Side-chain swaps in a nanobody against a hydrogenase maturation protease

The target is a hydrogenase maturation protease from a Gemmatimonadota bacterium: MPPTDRDVLVLGVGNADHGDEGIGCGVVRRLAVQEIPGVVTRCQGRDETNLVELWEGYEVVYLIDAMRAGSAPGTILRFDGHTALIPEGFGMESAHTFHLRRAIELSRALGSLPDQLTLFGVEVAQRAAGGGLSHPVESAADRLAQRIAAEIKRHQAQATPAED

The binder starts as this 119-residue nanobody: EVQLVESGGGVVQPGGSLRLSCAASGSVSSRAIMAWYRQAPGKQRELVALILGETRTASADSVKGRFTISRVNAKDTVYLQMNSLRPEDTALYYCYMYQFVSGRALEYWGQGTLVTVSS

Predicted structure:
Amino acid sequence: MPPTDRDVLVLGVGNADHGDEGIGCGVVRRLAVQEIPGVVTRCQGRDETNLVELWEGYEVVYLIDAMRAGSAPGTILRFDGHTALIPEGFGMESAHTFHLRRAIELSRALGSLPDQLTLFGVEVAQRAAGGGLSHPVESAADRLAQRIAAEIKRHQAQATPAED
Amino acid sequence: EVQLVESGGGVVQPGGSLRLSCAASGSVSSRAIMAWYRQAPGKQRELVALILGETRTASADSVKGRFTISRVNAKDTVYLQMNSLRPEDTALYYCYMYQFVSGRALEYWGQGTLVTVSS
């Protein structure tokens, strides 16, 4: 059963201990400490995410993942999940990109695709030997967390105006 | 592992009917999505109809009112009843399943069954 009273889901995909591939979790953790009302944050492995089930019932979803598309490390790219052609580098490998595209297609057919699905890809620097984000990707995590928080605040102000 | 086996394709005149069957062997989750896709020559594969559980269904606009997907409660078999067939429904029809098992989202495709609608 999808939650009927949930407004926003912020989903970080990837493992926090895998260098720049942990960018999704890095952003989510930064947002989670802000404790924004009406926001659910989740950090999950790329192969362990049933997207169709997970995002059902949310009005707004942000999905953040690493990408490799030839941009400078730390570059943030935004895609509209309803309309954008998601590049093969999203999620680092084309198999993950195809999985995401399929989940969107199935959710749309079921009538359960969130009203807003925003995908953020963050360009990775280099394969890290250990657990932390590289400097440019860590800077991107800070900027993206602030950007998503601001977008959520604007959404919530517009969606439920005060009644007087 | 899951294997999907389609049957029921054939040649039919415009206005005719066919019923496609897809039997799944192996472990099928109660939350699996089962579907039919089709691919006509020179076109991309497209979703025709899907079913989640036994009652939650959807179909492409091009087949609404003509095709009905259904699923047998005690079996892992999905049917596509195709009525009022048109030449543009000619395609290779694939059974498809999407499920989440052991922490992984998995996709399965059948080999396809050919439907030819000829005037």
């Amino acid at each position: 059963m999808p939650p009927t009273d949930r407004d926003v889901l912020v989903l970080g995909v990837g493992n926090a201990d895998h260098g720049d591939e942990g960018i999704g979790c890095g952003v989510v953790r930064r947002l989670a400490v802000q404790e924004i009302p009406g926001v659910v944050t989740r950090c999950q492995g790329r192969d362990e995410t049933n997207l169709v089930e997970l995002w059902e019932g949310y009005e707004v979803v942000y999905l953040i993942d690493a990408m490799r598309a030839g941009s400078a490390p730390g570059t943030i790219l935004r895609f509209d999940g309803h309309t954008a052609l998601i590049p093969e580098g999203f999620g680092m490998e084309s198999a993950h990109t195809f999985h995401l595209r399929r989940a969107i297609e199935l959710s749309r057919a079921l009538g359960s695709l969130p009203d807003q699905l925003t995908l953020f890809g963050v360009e990775v620097a280099q394969r890290a030997a250990g657990g932390g984000l590289s400097h440019p990707v860590e800077s991107a995590a800070d900027r993206l967390a602030q950007r998503i928080a601001a977008e959520i605040k604007r959404h919530q102000a517009q969606a439920t105006p005060a009644e007087d | 592992e899951v294997q999907l086996v389609e049957s029921g394709g054939g040649v039919v005149q415009p206005g005719g009917s066919l019923r496609l069957s897809c039997a799944a062997s192996g472990s099928v989750s109660s939350r699996a999505i089962m579907a039919w896709y089709r691919q006509a020559p020179g076109k991309q594969r497209e979703l025709v109809a899907l079913i989640l559980g036994e009652t939650r269904t959807a179909s492409a606009d091009s087949v609404k009112g003509r095709f009905t997907i259904s699923r047998v409660n005690a079996k892992d078999t999905v049917y596509l009843q195709m009525n009022s067939l048109r030449p543009e429904d000619t395609a290779l029809y694939y059974c498809y399943m999407y499920q989440f098992v052991s922490g992984r989202a998995l996709e399965y495709w059948g080999q396809g069954t050919l439907v030819t609608v000829s005037s």

The site has a hydrophobic patch on the target's helices (V52, L106, A109, L110), charged neighbors (E53, E56, R102, E105), and a polar loop from D47 to N50. The nanobody covers the patch with I33 of CDR1, L50 and L52 of CDR2, and Y96 and Y98 of CDR3, while its F100 lies against the loop. Numbering is sequential along each chain and follows no antibody scheme.

Every structure and effect here is predicted, and none is measured. Each step makes one or more swaps in the template, the best design so far.

Step 1 tries I33L, a probable impairment to binding. Leucine touches target L106 as isoleucine does, but binder Y98 loses contact with target V52. Moving the side chain's branch point may disturb the packing nearby.

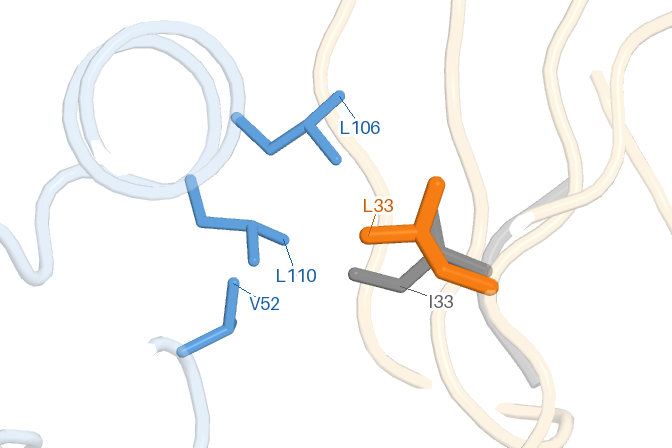
I33L beside target V52, L106 and L110, with the old side chain gray, the new one orange and target residues blue. These views use one predicted model apiece and draw its polar contacts as dashes; the text follows the consensus of the predictions, so the two can differ.

In step 2, A105S is predicted to reduce binding sharply. This CDR3 alanine only grazes target D47, T49 and H99, whereas serine settles against H99. The contacts do not explain why an added hydroxyl costs so much.

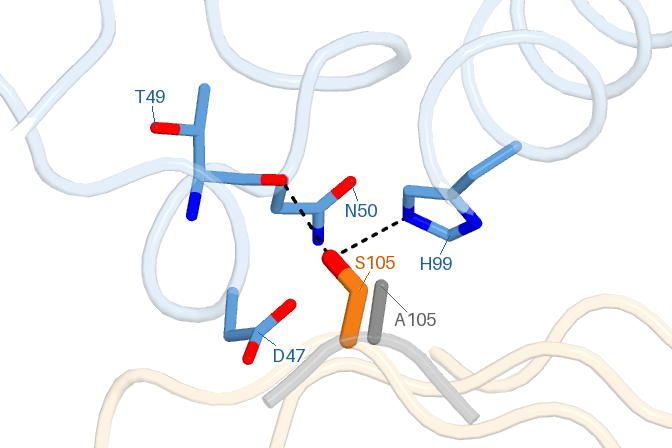
A105S with target D47, T49, N50 and H99.

For step 3's variant, L52S+F100V+R104L+E107D, predicted binding strength shrinks greatly. Binder S52 hardly reaches target L110, and V100 keeps target N50 but lets go of E48 and T49. Binder D107 trades the salt bridge to target R102 for contact with F98 and a hydrogen bond to H99, while binder L104 gains a backbone hydrogen bond to target D47. Shortening several contact residues plausibly outweighs those gains.

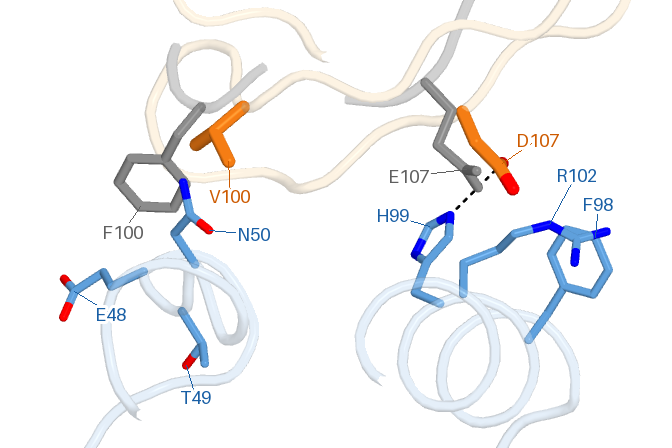
F100V and E107D with target E48, T49, N50, F98, H99 and R102.

Step 4, R56Q, leaves the nanobody a weaker predicted binder. Glutamine at this CDR2 position still lies against target L110, but it is neutral and cannot keep arginine's salt bridge to target E56. A new contact between binder E107 and target F98 apparently does not make up for the lost charge pair.

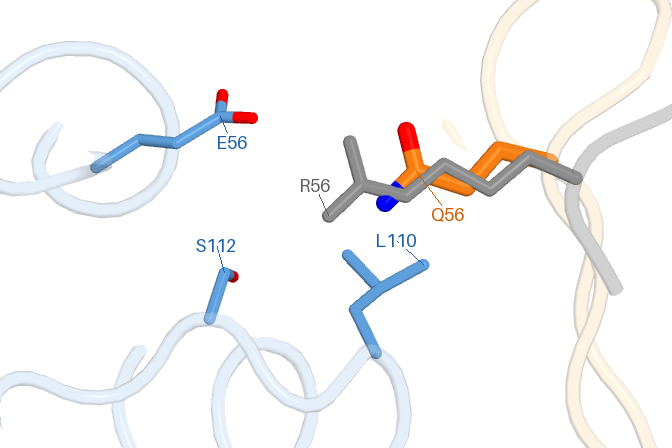
R56Q with target E56, L110 and S112.

Step 5 brings L50E+A58H+F100L+L106Y, a probable large impairment. Binder L50 normally rests on target L106, A109 and L110, where a carboxylate would be costly to bury. That may be why the nanobody docks differently, with E50 pairing with target R29, H58 meeting target R42 and L100 meeting target V33. Binder position 106 has no lasting contact either way.

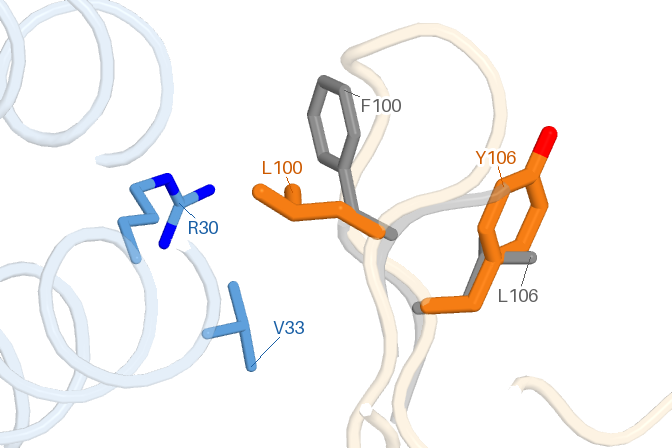
F100L and L106Y with target R30 and V33, the old binder laid onto the new pose.

In step 6, R56N+A58I+F100Y+S102R reduces modelled binding. Binder N56 gives up the salt bridge to target E56, and the pose shifts. Binder I58 reaches target L110, Y100 moves to target R46, H96 and H99, and the new arginine brushes target D47. Although binder I33 and Y98 gain contacts, Y37 loses target E105 and L50 loses target A109. The new interactions seem a poor trade for the old.

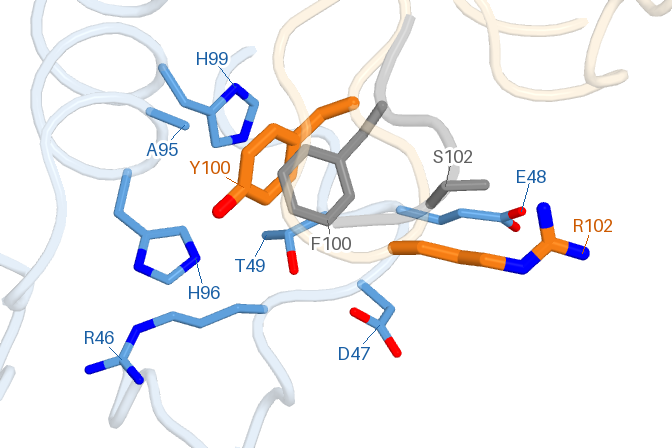
F100Y and S102R with target R46, D47, E48, T49, A95, H96 and H99, the old binder laid onto the new pose.

With I33L+L50D+Y98T+F100V in step 7, computed binding strength falls steeply. No reliable pose emerges, so the new contacts are unknown. A likely cause is poorer coverage of the hydrophobic patch: binder position 50 becomes charged, and position 98 loses the ring that covers target V52 and L106.

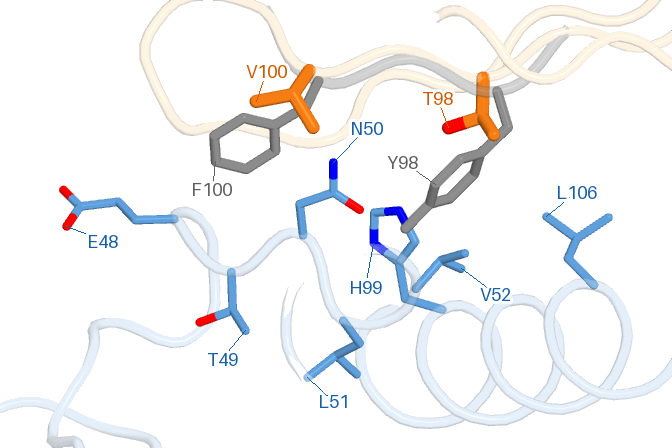
Y98T and F100V with target E48 through V52, H99 and L106, the variant laid onto the earlier pose.

Step 8, L52G+F100L+A105F+L106V, leaves a far weaker predicted binder, again without a dependable pose. Glycine removes the side chain that meets target L110, leucine replaces the ring against the target loop, and phenylalanine adds bulk near target T49 and H99. Their separate effects cannot be untangled.

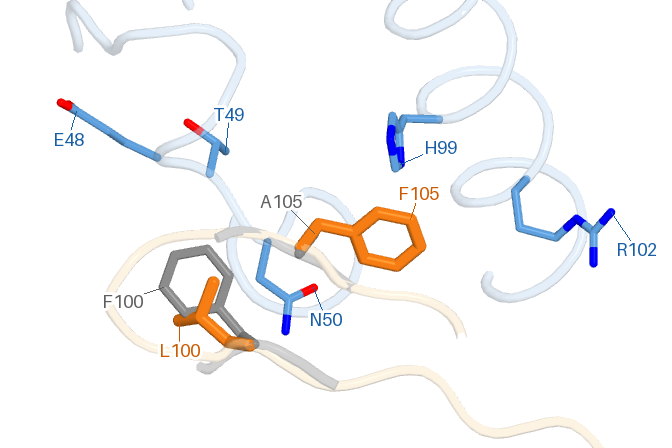
A105F and F100L with target E48, T49, N50, H99 and R102.

Step 9 is L106R in the binder's CDR3, a probable wash. Neither leucine nor arginine holds a contact with the target, which may be why such different chemistry is tolerated. Binder E107 picks up target F98, but the starting design remains the template.

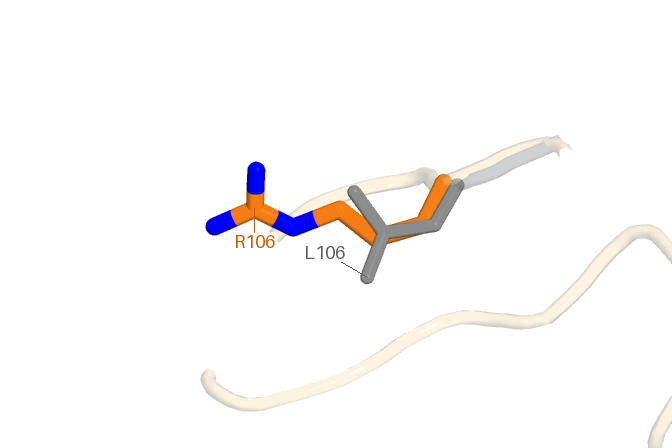
L106R on the binder, with no target residue close enough to draw.

In step 10, A105K is predicted to boost binding, and it joins the template. Alanine's faint contacts with target D47, T49 and H99 give way to a lysine with no stable partner, so direct contacts do not explain the gain. Long-range attraction to the acidic target loop is one possibility.

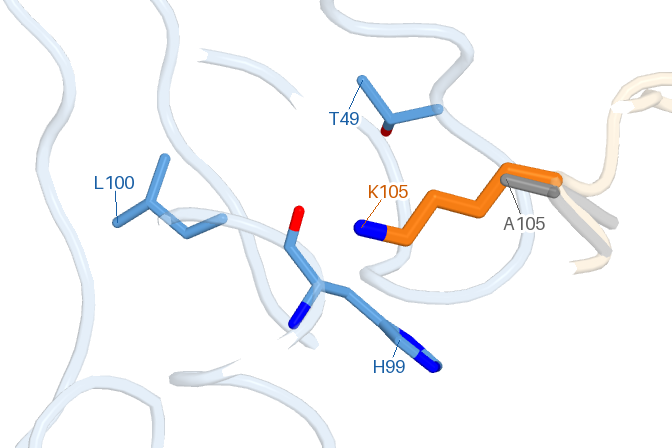
A105K with target T49, H99 and L100.

For step 11's I33H+L50Y+R56H+F100L, expected binding strength drops heavily, and the nanobody cannot be placed with confidence. In the template, I33 and L50 cover the hydrophobic patch, R56 pairs with target E56, and F100 touches target N50. Rings bearing polar groups may fit the patch badly, and a mostly neutral histidine is a poor substitute for arginine.

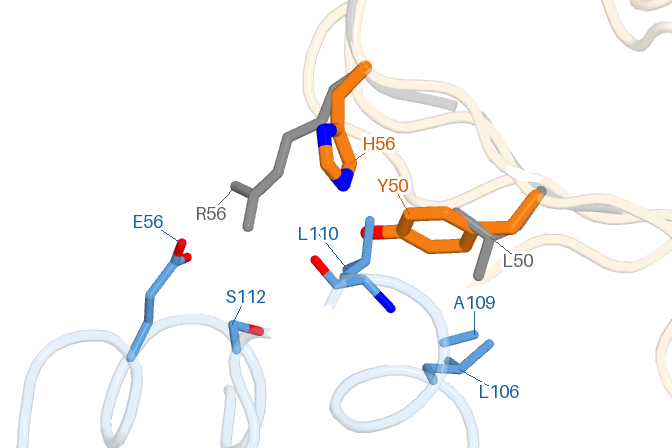
L50Y and R56H with target E56, L106, A109, L110 and S112, the variant laid onto the earlier pose.

Step 12, Y96F, makes the nanobody a stronger predicted binder and is carried forward. The ring still sits against target R102 and L106, minus its hydroxyl. Binder Y37 and Y98 now close in on R102, with Y37 regaining a hydrogen bond seen in the starting design. Removing the hydroxyl seems to let these neighbors fit better around the arginine.

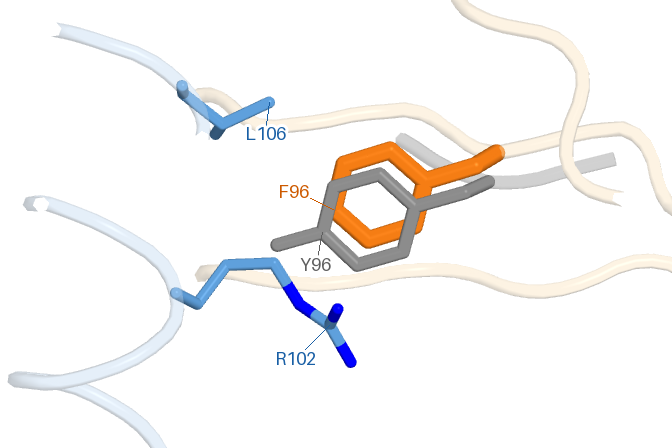
Y96F with target R102 and L106.

Step 13 combines L52R+F100M+G103N+K105A, a probable improvement that becomes the template. Binder R52 exchanges leucine's contact with target L110 for salt bridges to E53 and E56, while binder I33 picks up L110. Where F100 touched target E48 and N50, the flexible M100 lies along N50, V52 and E53.

Binder N103, replacing a glycine with no lasting contact, hydrogen bonds to target E48 and pairs backbone to backbone with T49 and N50. Undoing step 10 replaces the unengaged lysine with an alanine that makes a backbone hydrogen bond to target T49. Charge matching and a closer hold on the loop could both help, but the credit belongs to the set.

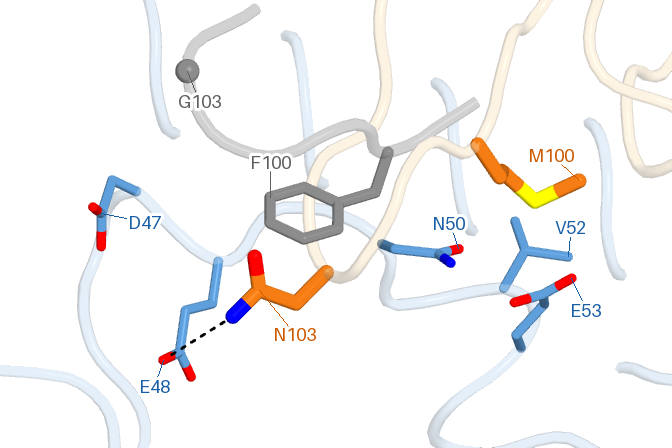
F100M and G103N with target D47, E48, N50, V52 and E53.

In step 14, R104L does not appreciably alter predicted binding, and the template keeps arginine. Both side chains only skim target D47, T49 and N50, suggesting that neither contributes much. Binder S102 and A105 gain contacts with N50, to no clear benefit.

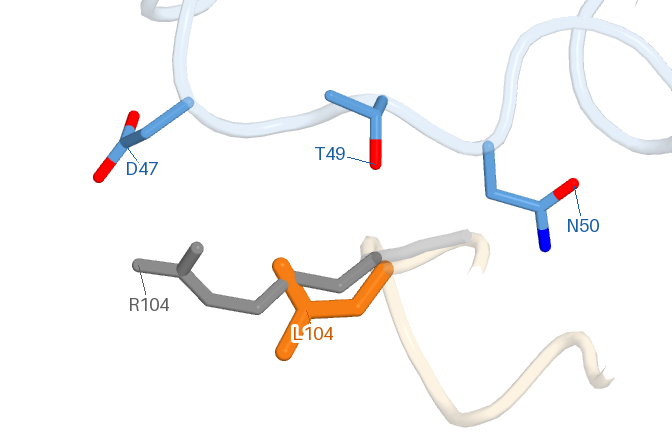
R104L with target D47, T49 and N50.

For R52D in step 15, predicted binding strength shrinks drastically. The salt bridges to target E53 and E56 vanish, leaving a short acid that scarcely reaches L110 and is probably repelled by those glutamates. The damage spreads: binder I33 loses target L110, M100 loses target E53, and N103 loses its backbone bond to target T49. This supports a positive charge here, though reversing a charge is a harsher test than removing it.

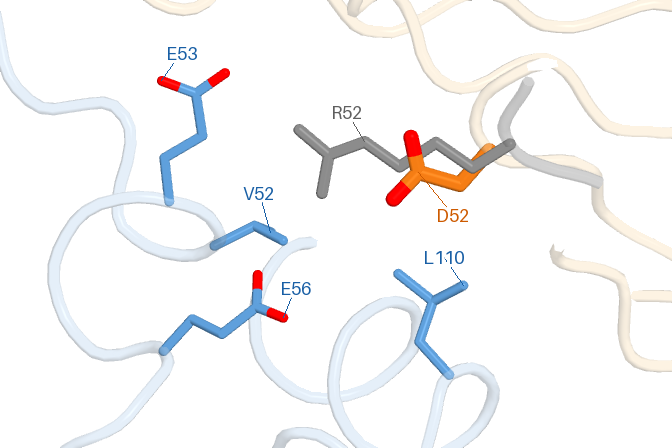
R52D with target V52, E53, E56 and L110.

The best design comes from step 13 and differs from the start by L52R+Y96F+F100M+G103N. It is predicted to bind far better than the starting nanobody, with a confidently modelled interface.

Its sequence is: EVQLVESGGGVVQPGGSLRLSCAASGSVSSRAIMAWYRQAPGKQRELVALIRGETRTASADSVKGRFTISRVNAKDTVYLQMNSLRPEDTALYYCFMYQMVSNRALEYWGQGTLVTVSS

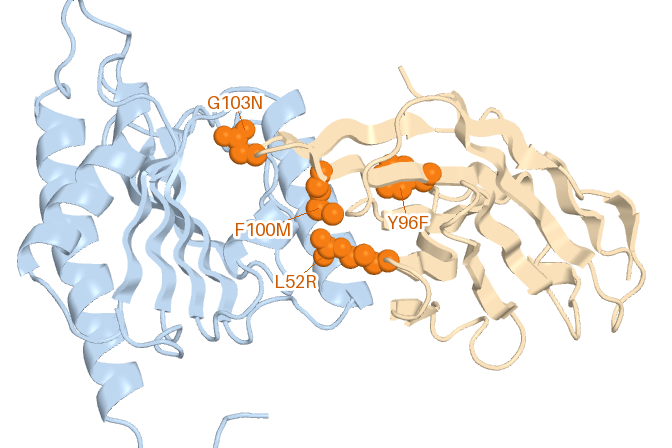
The final complex, with the target pale blue, the binder pale orange and side chains that differ from the start as orange spheres.

Against this target, the predictions favor a hydrophobic center with matched charges around it. Aliphatic binder residues I33 and L50 cover target A109 and L110, while aromatic F96 and Y98 cover target V52, R102 and L106, with phenylalanine preferred to tyrosine at 96. Binder arginines at 31, 52 and 56 answer target E53 and E56. Binder E107 pairs with target R102, supported by framework Y37 and W109. Along the target loop, the favored combination is a flexible M100, a hydrogen-bonding N103 and a small A105.

The predictions argue against an acid at binder position 52, loss of the charge at 56, leucine at 33 and serine at 105. Acids at 50 also look unfavorable, though they appear only alongside other swaps. Binder positions 104 and 106, whose side chains hardly engage the target, seem to offer the most freedom.